# Interface edits in a nanobody against a Terribacillus sporulation protein

The starting design was a 123-residue nanobody (VHH) modelled against a YlmC/YmxH family sporulation protein from Terribacillus, possibly a single domain of it.

Target: MTLTELQMKDIILMENGKKVGNVSDLEINEQNGHIAAIVVTLRGKTMGLFGKEEELVVPWHQIITIGTDVILIKSPEAVPAAEEEGK

Starting design: QVQLVETGGGLVQAGGSLRLSCAASGSTSGLLNMGWFRQAPGKEREFVATIKRVRNRTYYADSVKGRFTISRDNGKNMVYLQMHSLKPEDTAIYYCAALKFSYDTEDGATVYWGQGTQVTVSS

The two are predicted to dock like this:
Amino acid sequence: MTLTELQMKDIILMENGKKVGNVSDLEINEQNGHIAAIVVTLRGKTMGLFGKEEELVVPWHQIITIGTDVILIKSPEAVPAAEEEGK
Amino acid sequence: QVQLVETGGGLVQAGGSLRLSCAASGSTSGLLNMGWFRQAPGKEREFVATIKRVRNRTYYADSVKGRFTISRDNGKNMVYLQMHSLKPEDTAIYYCAALKFSYDTEDGATVYWGQGTQVTVSS
Repeated sequence: MTLTELQMKDIILMENGKKVGNVSDLEINEQNGHIAAIVVTLRGKTMGLFGKEEELVVPWHQIITIGTDVILIKSPEAVPAAEEEGK
Repeated sequence: QVQLVETGGGLVQAGGSLRLSCAASGSTSGLLNMGWFRQAPGKEREFVATIKRVRNRTYYADSVKGRFTISRDNGKNMVYLQMHSLKPEDTAIYYCAALKFSYDTEDGATVYWGQGTQVTVSS
């Protein structure tokens, strides 16, 4: 799978089925070459506060499935505090 | 809930320097861009600087470019505003602001503000 193919997939929240955006960047672990996180450019109404695009960083473990057309993610808001400490 | 706490304000002579800090605590998962605004007496709150979540790119109001530097710590929950060459016109309450991703709102994010820290520049 190429980066272009990954970027074409819709990012969907598991919790409510909403499309939140598309992949705009990757965070790579330089030590092993693995994807540590995907970066999602958000499209939404609050983008005017700082006058700049907002970006959500989704750690690899919050990706549920990478399908043909969609990437299903768990919302960062739903992550329990104990799991946040493990990162 | 995210709490933002500013520190580092105070009284300084014109030409002096101060460093403001903003600590985010609570449920910080899903934090997006963070930044600083300021409000002088009798004026509207105005944008000062922001740092993007990704790649730590920075953007500044024209009035502070070259004098102020925004930065973030490795943990991504502390944001700093280093201020140099301060002028009396920089006197204001400085507010930290952050956006947090929120899937339950029509806006897609919730805005959080700190209580503010006073910066006073005397001539």

All structures and binding outcomes were computed, and none was tested experimentally. Numbering is sequential along each chain, without an antibody scheme, and residues belong to the binder unless marked as the target's.

Framework residues Phe37, Phe47 and Trp113 gathered with Ala97 and Leu99 of CDR3 around target loop residues Leu49 and Phe50. Phe101 lay on a second hydrophobic patch, formed mostly by target strands. Asn33 in CDR1 hydrogen-bonded to target Glu54, and Lys52 in CDR2 formed a salt bridge with target Glu55. Each candidate was built on, and compared with, the best design so far, called the incumbent.

## M34I/D107N

Met34 in CDR1 grazed target Phe50, and Asp107 in CDR3 rested on target Thr46. With the incumbent as the baseline, M34I/D107N kept predicted affinity about level, and it was not adopted. Ile34 made no steady contact, while the similarly sized Asn107 stayed on target Thr46, suggesting that charge mattered little there. The Lys52 salt bridge moved from target Glu55 to Glu54.

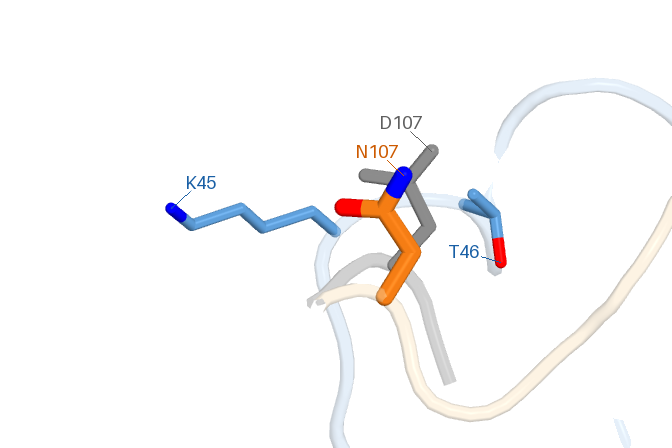
D107N beside target Lys45 and Thr46, with the old side chain gray, the new one orange and target residues blue. Throughout, dashed lines are the polar contacts of just the one model drawn; only those that persist from model to model count as bonds in the text.

## G35Y/A97Y

Gly35 in CDR1 brushed target Phe50, against which Ala97 packed. When G35Y/A97Y was introduced, the modelled complex was weaker, and the incumbent stayed. The candidate could not be placed reliably. The added rings probably crowded the space that received target Phe50.

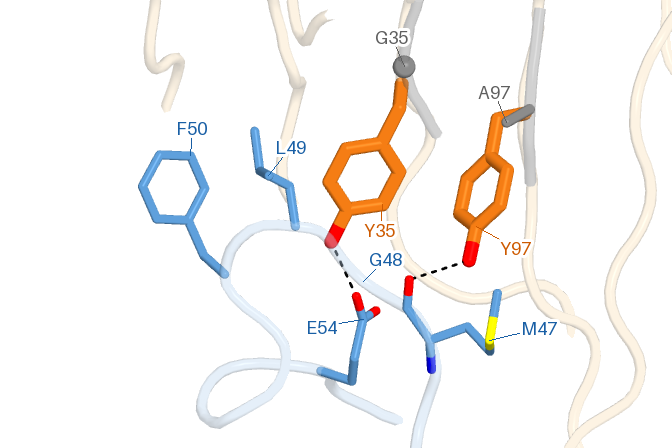
G35Y/A97Y with target Leu49, Phe50 and Glu54.

## L99V/E106D

In CDR3, Leu99 contacted target Leu49, Phe50 and Glu54, and Glu106 grazed target Lys45. Carrying L99V/E106D, the predicted complex appeared more stable than the incumbent, and both edits were kept. Val99 retained the same partners, while Asp106 only brushed target Lys18. These contacts did not explain the gain.

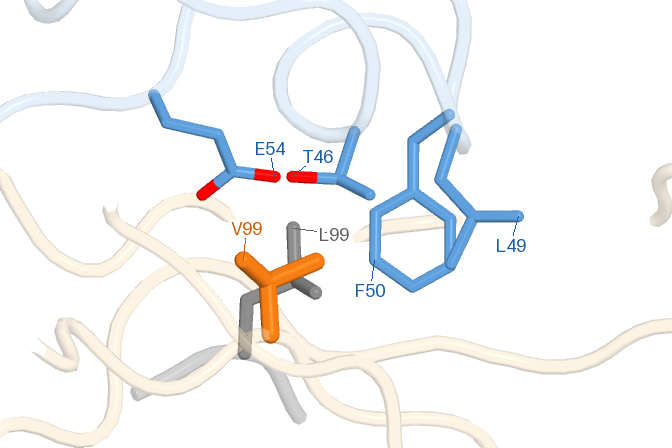
L99V with target Leu49, Phe50 and Glu54.

## A98P/D107N

Ala98 in CDR3 lightly touched target Phe50, and Asp107 now lay against target Lys45. A98P/D107N seemed to leave predicted affinity far lower and was discarded. No dependable pose emerged. Since D107N had been tolerated earlier, the likelier cause was proline distorting the base of CDR3.

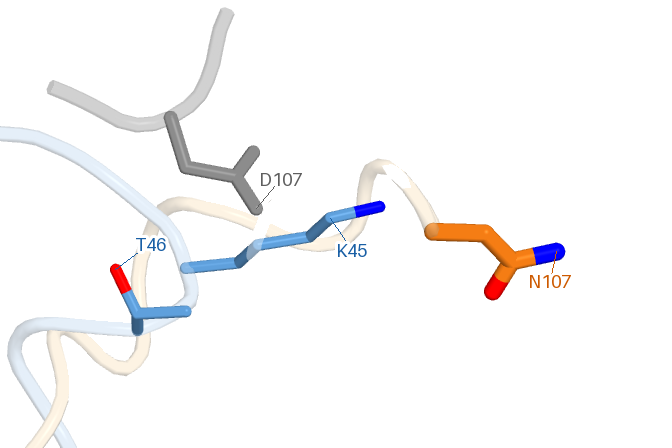
D107N near target Lys45 and Thr46, with the candidate laid onto the earlier pose.

## N33Y/Y103W

Asn33 packed against target Phe50 and Glu54, hydrogen-bonding to the latter and to the target Glu53 backbone. Tyr103 in CDR3 covered target Leu13, Glu15, Ser75 and Glu77, its backbone bonding to target Asn16 and Glu77. N33Y/Y103W was tried; modelled binding dropped sharply, and the incumbent stood. The binder's placement became uncertain. A bulky ring may have disrupted the Asn33 hydrogen bonds, though tryptophan could also have contributed.

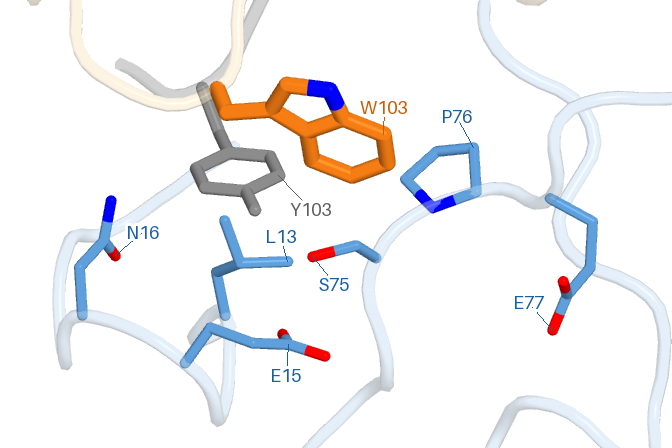
Y103W with target Leu13, Glu15, Asn16 and Glu77.

## Y103P/G108N

Tyr103 held the contacts just described, whereas Gly108 in CDR3 had no steady partner. The Y103P/G108N candidate was predicted to bind more strongly than the incumbent and replaced it. Pro103 kept the contact with target Leu13 and the backbone bond to target Asn16, and Asn108 reached target Val20. A stiffer loop, the added contact or both may have outweighed the loss of the aromatic ring.

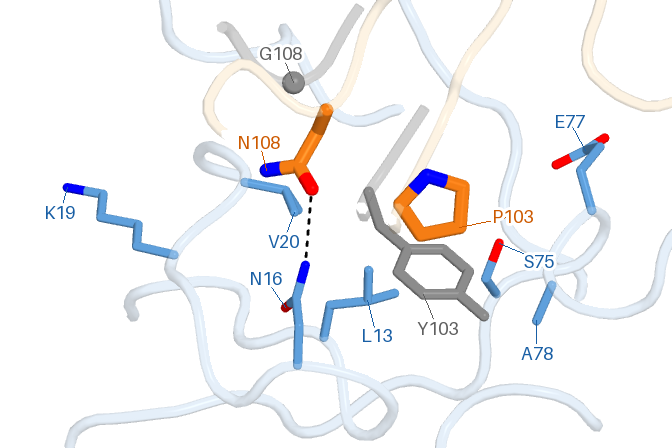
Y103P/G108N with target Leu13, Asn16, Val20 and Glu77.

## N56G/D104Y

Neither Asn56 in CDR2 nor Asp104 in CDR3 touched the target consistently. Against the incumbent, N56G/D104Y raised computed affinity and was carried forward. Gly56 remained unengaged, but Tyr104 packed against target Glu15, and Asp107 gained a hydrogen bond to the target Thr46 backbone. Replacing a negative charge with a ring near a glutamate plausibly helped.

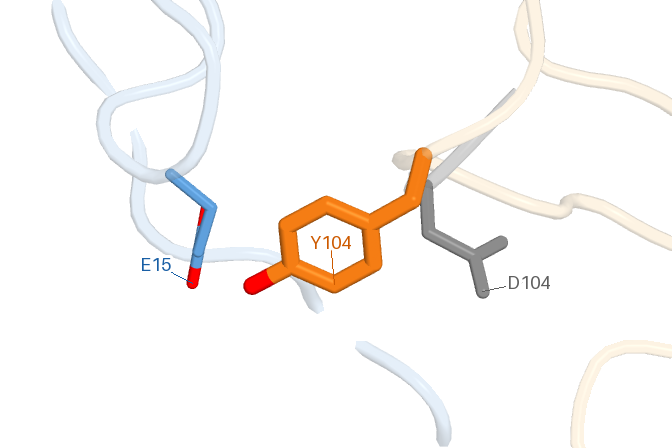
D104Y beside target Glu15.

## G30S/N33P

Gly30 in CDR1 shared a backbone-to-backbone hydrogen bond with target Glu77, and Asn33 bonded to target Glu53 and Glu54. When G30S/N33P was introduced, the predicted complex was much weaker, and the pair was dropped. No reliable pose was found. Proline lacks both a backbone NH and a side-chain amide, so it probably could not reproduce the Asn33 network.

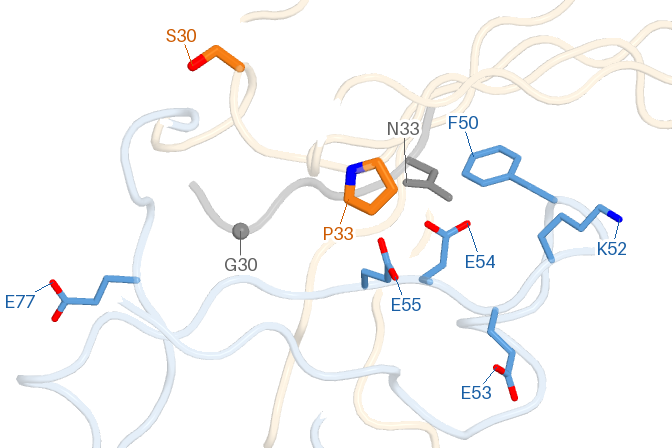
G30S/N33P with target Phe50, Glu53, Glu54 and Glu77.

## R55N/F101W

Arg55 in CDR2 formed a salt bridge with target Asp25, and Phe101 sat on target Leu13, Val20, Leu42 and Leu56. Carrying R55N/F101W, the modelled complex appeared about as stable as the incumbent, which was retained. Trp101 kept that patch, reached target Ala78 and hydrogen-bonded to target Ser75, while Asn55 lost the salt bridge. Gains and losses may have cancelled.

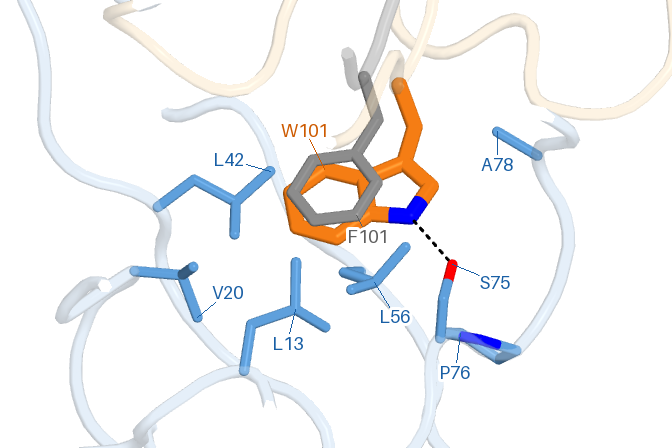
F101W with target Leu13, Val20, Leu42, Leu56 and Ser75.

## G35K/Y104W

Gly35 bordered target Phe50, and Tyr104 leaned on target Glu15. G35K/Y104W seemed to leave computed affinity much lower and was rejected. Lys35 contacted target Phe50 and formed a salt bridge with target Glu54, while Trp104 met target Asn16. However, the pose shifted, and Asn33 lost its backbone bond to target Glu54. As with tyrosine, a large side chain at position 35 may have disturbed the existing fit.

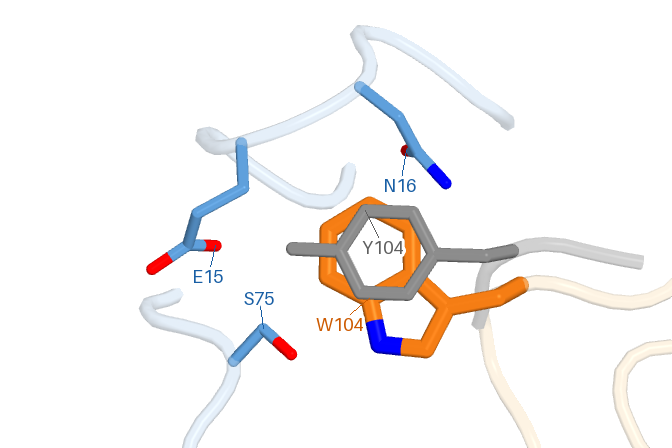
Y104W with target Glu15, Asn16 and Ser75.

## F101V/P103K

Phe101 occupied the hydrophobic strand patch, and Pro103 engaged target Leu13 and Asn16. F101V/P103K was tried; predicted binding fell steeply, and neither edit was kept. The candidate had no trustworthy pose. Valine was probably too short to span the patch, and lysine may have loosened the loop.

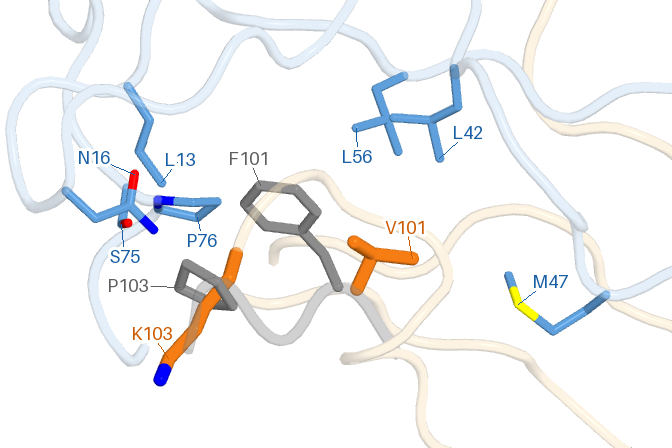
F101V/P103K with target Leu13, Asn16, Leu42 and Leu56.

## R53S/F101P

Arg53 in CDR2 had no steady partner, while Phe101 lay on target Leu13, Val20, Leu42 and Leu56. The R53S/F101P candidate was predicted to bind far less strongly than the incumbent and was set aside. Its position was unresolved. Losing the aromatic ring while constraining the backbone was the likely cost.

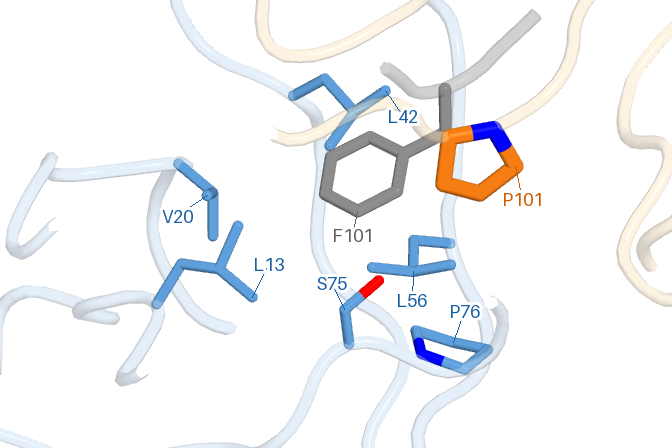
F101P with target Leu13, Val20, Leu42 and Leu56.

## N108G/T110I

In CDR3, Asn108 hydrogen-bonded to target Asn16 and contacted target Val20, and Thr110 grazed target Thr46. Relative to the incumbent, N108G/T110I lowered predicted affinity and was not adopted. Gly108 merely brushed target Lys18 and Met47, as Ile110 did target Ala81. Tyr104 and Asp107 also lost contacts, suggesting that Asn108 had helped brace the loop.

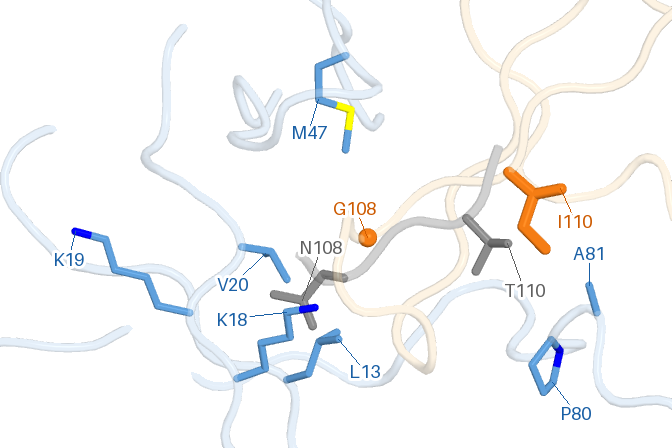
N108G/T110I with target Lys18, Val20, Met47 and Ala81.

## N33S/A109M

Asn33 engaged target Phe50, Glu53 and Glu54, and Ala109 in CDR3 rested on target Thr46 and Met47. When N33S/A109M was introduced, the computed complex was weaker, so the incumbent remained. Ser33 kept only hydrogen bonding to target Glu54, and Met109 contacted target Leu42, Thr46 and Glu54. Serine was probably too short for the full network, although methionine may have shared the cost.

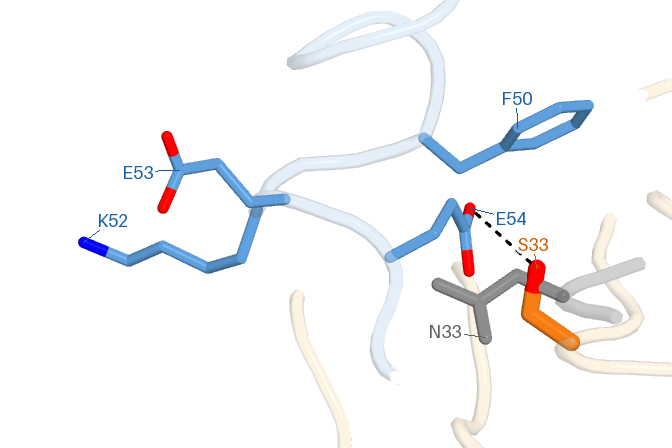
N33S with target Phe50, Glu53 and Glu54.

## R53W/A109M

Arg53 made no lasting contact, and Ala109 touched target Thr46 and Met47. Carrying R53W/A109M, the predicted complex appeared far less stable than the incumbent, and the edits were discarded. Trp53 found no partner, while Met109 pressed against target Leu42 and Glu54. Asn33 lost hydrogen bonds to target Glu53 and Glu54, so methionine may have intruded on that polar site.

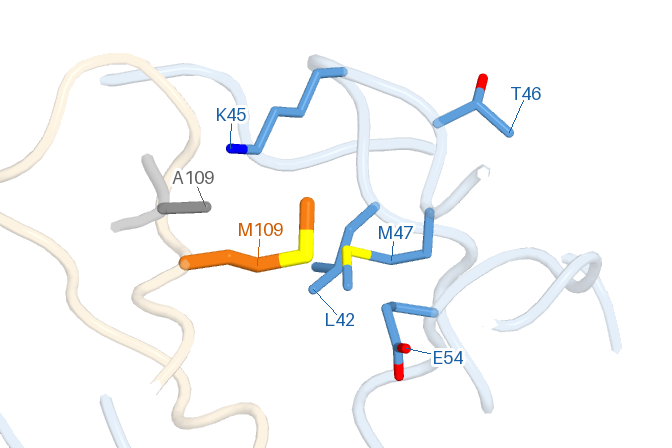
A109M with target Leu42, Thr46, Met47 and Glu54.

## L32F/F101L

Leu32 in CDR1 touched target Glu54, and Phe101 spanned the strand patch. L32F/F101L seemed to leave modelled affinity far lower and was not kept. Phe32 spread across target Leu42, Met47 and Glu54 through Leu56, while Leu101 reached target Pro76 but lost target Val20 and Leu42. The pose shifted, and Asn33 lost part of its network. Added bulk at position 32 apparently could not replace the ring at 101.

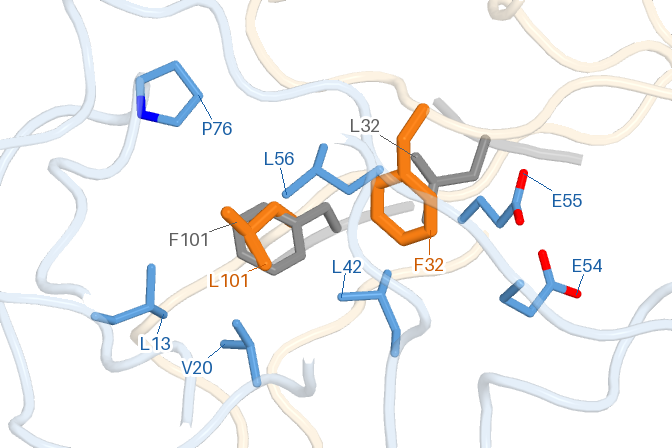
L32F/F101L with target Leu13, Val20, Leu42, Glu54 and Leu56.

## G30R/N108G

Gly30 bonded to the target Glu77 backbone, and Asn108 engaged target Asn16 and Val20. G30R/N108G was tried; computed binding dropped, and the incumbent stood. Arg30 formed a salt bridge with target Glu77, but Gly108 had no steady contact and Phe101 lost target Leu13. This second decline with N108G again suggested that the asparagine supported CDR3.

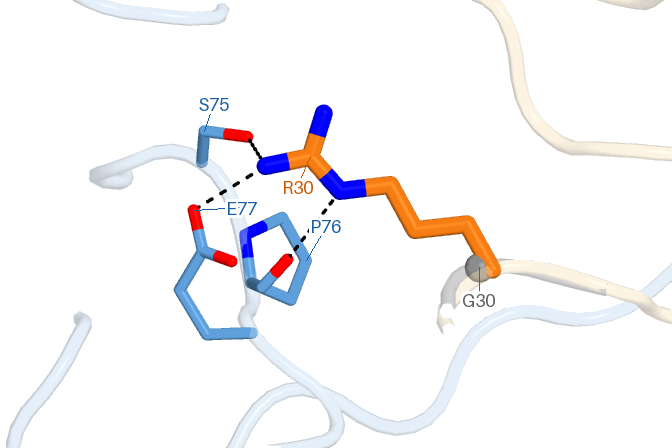
G30R with target Ser75, Pro76 and Glu77.

## A109Q/V111Y

Ala109 lay on target Thr46 and Met47, and Val111 in CDR3 on target Thr46 and Leu49. The A109Q/V111Y candidate was predicted to bind more strongly than the incumbent and succeeded it. Gln109 packed against target Glu54, while Tyr111 contacted target Leu49 and Lys87 and hydrogen-bonded to the target Leu49 backbone. The pose shifted, with Lys100 gaining a salt bridge to target Glu77 and Tyr104 leaving target Glu15. Glutamine may have suited the polar site better than methionine, and tyrosine offered both packing and a hydroxyl, but neither edit was tested alone.

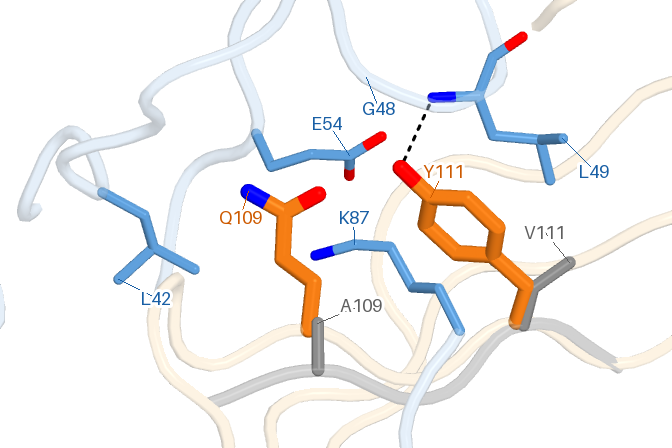
A109Q/V111Y with target Leu49, Glu54 and Lys87, with the earlier binder laid onto the candidate's pose.

## The resulting design and the target's preferences

The best design combined N56G/L99V/Y103P/D104Y/E106D/G108N/A109Q/V111Y. It was predicted to bind far better than the start, with moderate confidence in the modelled interface.

Final design: QVQLVETGGGLVQAGGSLRLSCAASGSTSGLLNMGWFRQAPGKEREFVATIKRVRGRTYYADSVKGRFTISRDNGKNMVYLQMHSLKPEDTAIYYCAAVKFSPYTDDNQTYYWGQGTQVTVSS

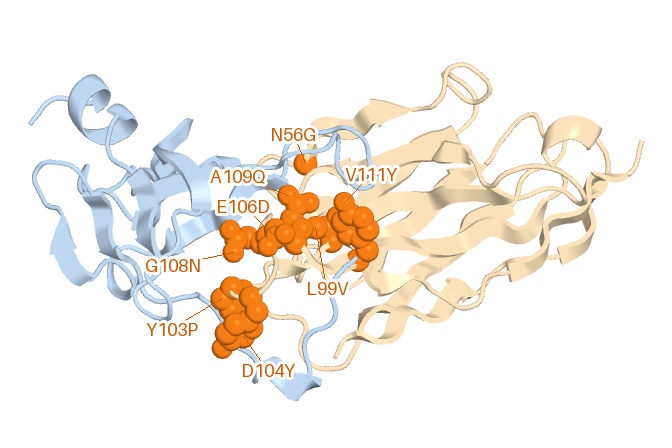
The whole final complex, with the target pale blue, the binder pale orange and side chains that differ from the start as orange spheres.

Because edits came in pairs, preferences at single positions remained inferences. The predictions favored a hydrophobic cradle for target Leu49 and Phe50, built from Phe37, Phe47, Val99, Tyr111 and Trp113, with small residues at 35 and 97. They favored an aromatic ring at 101 over target Leu13, Val20, Leu42 and Leu56, and asparagine at 33 for target Glu53 and Glu54. Around these anchors, Lys52, Arg55 and Lys100 paired with target Glu55, Asp25 and Glu77, respectively. CDR3 fared best with Pro103, Asn108, Gln109 and Tyr104, which ended up against target Val79, Ala81 and Glu84.

The predictions disfavored candidates that replaced Asn33, put bulk at 35 or 97, lost the aromatic ring at 101, or carried Pro98, a return to Gly108, or Met109. New salt bridges and broader packing did not rescue candidates in which the anchoring contacts at 33 or 101 had eroded.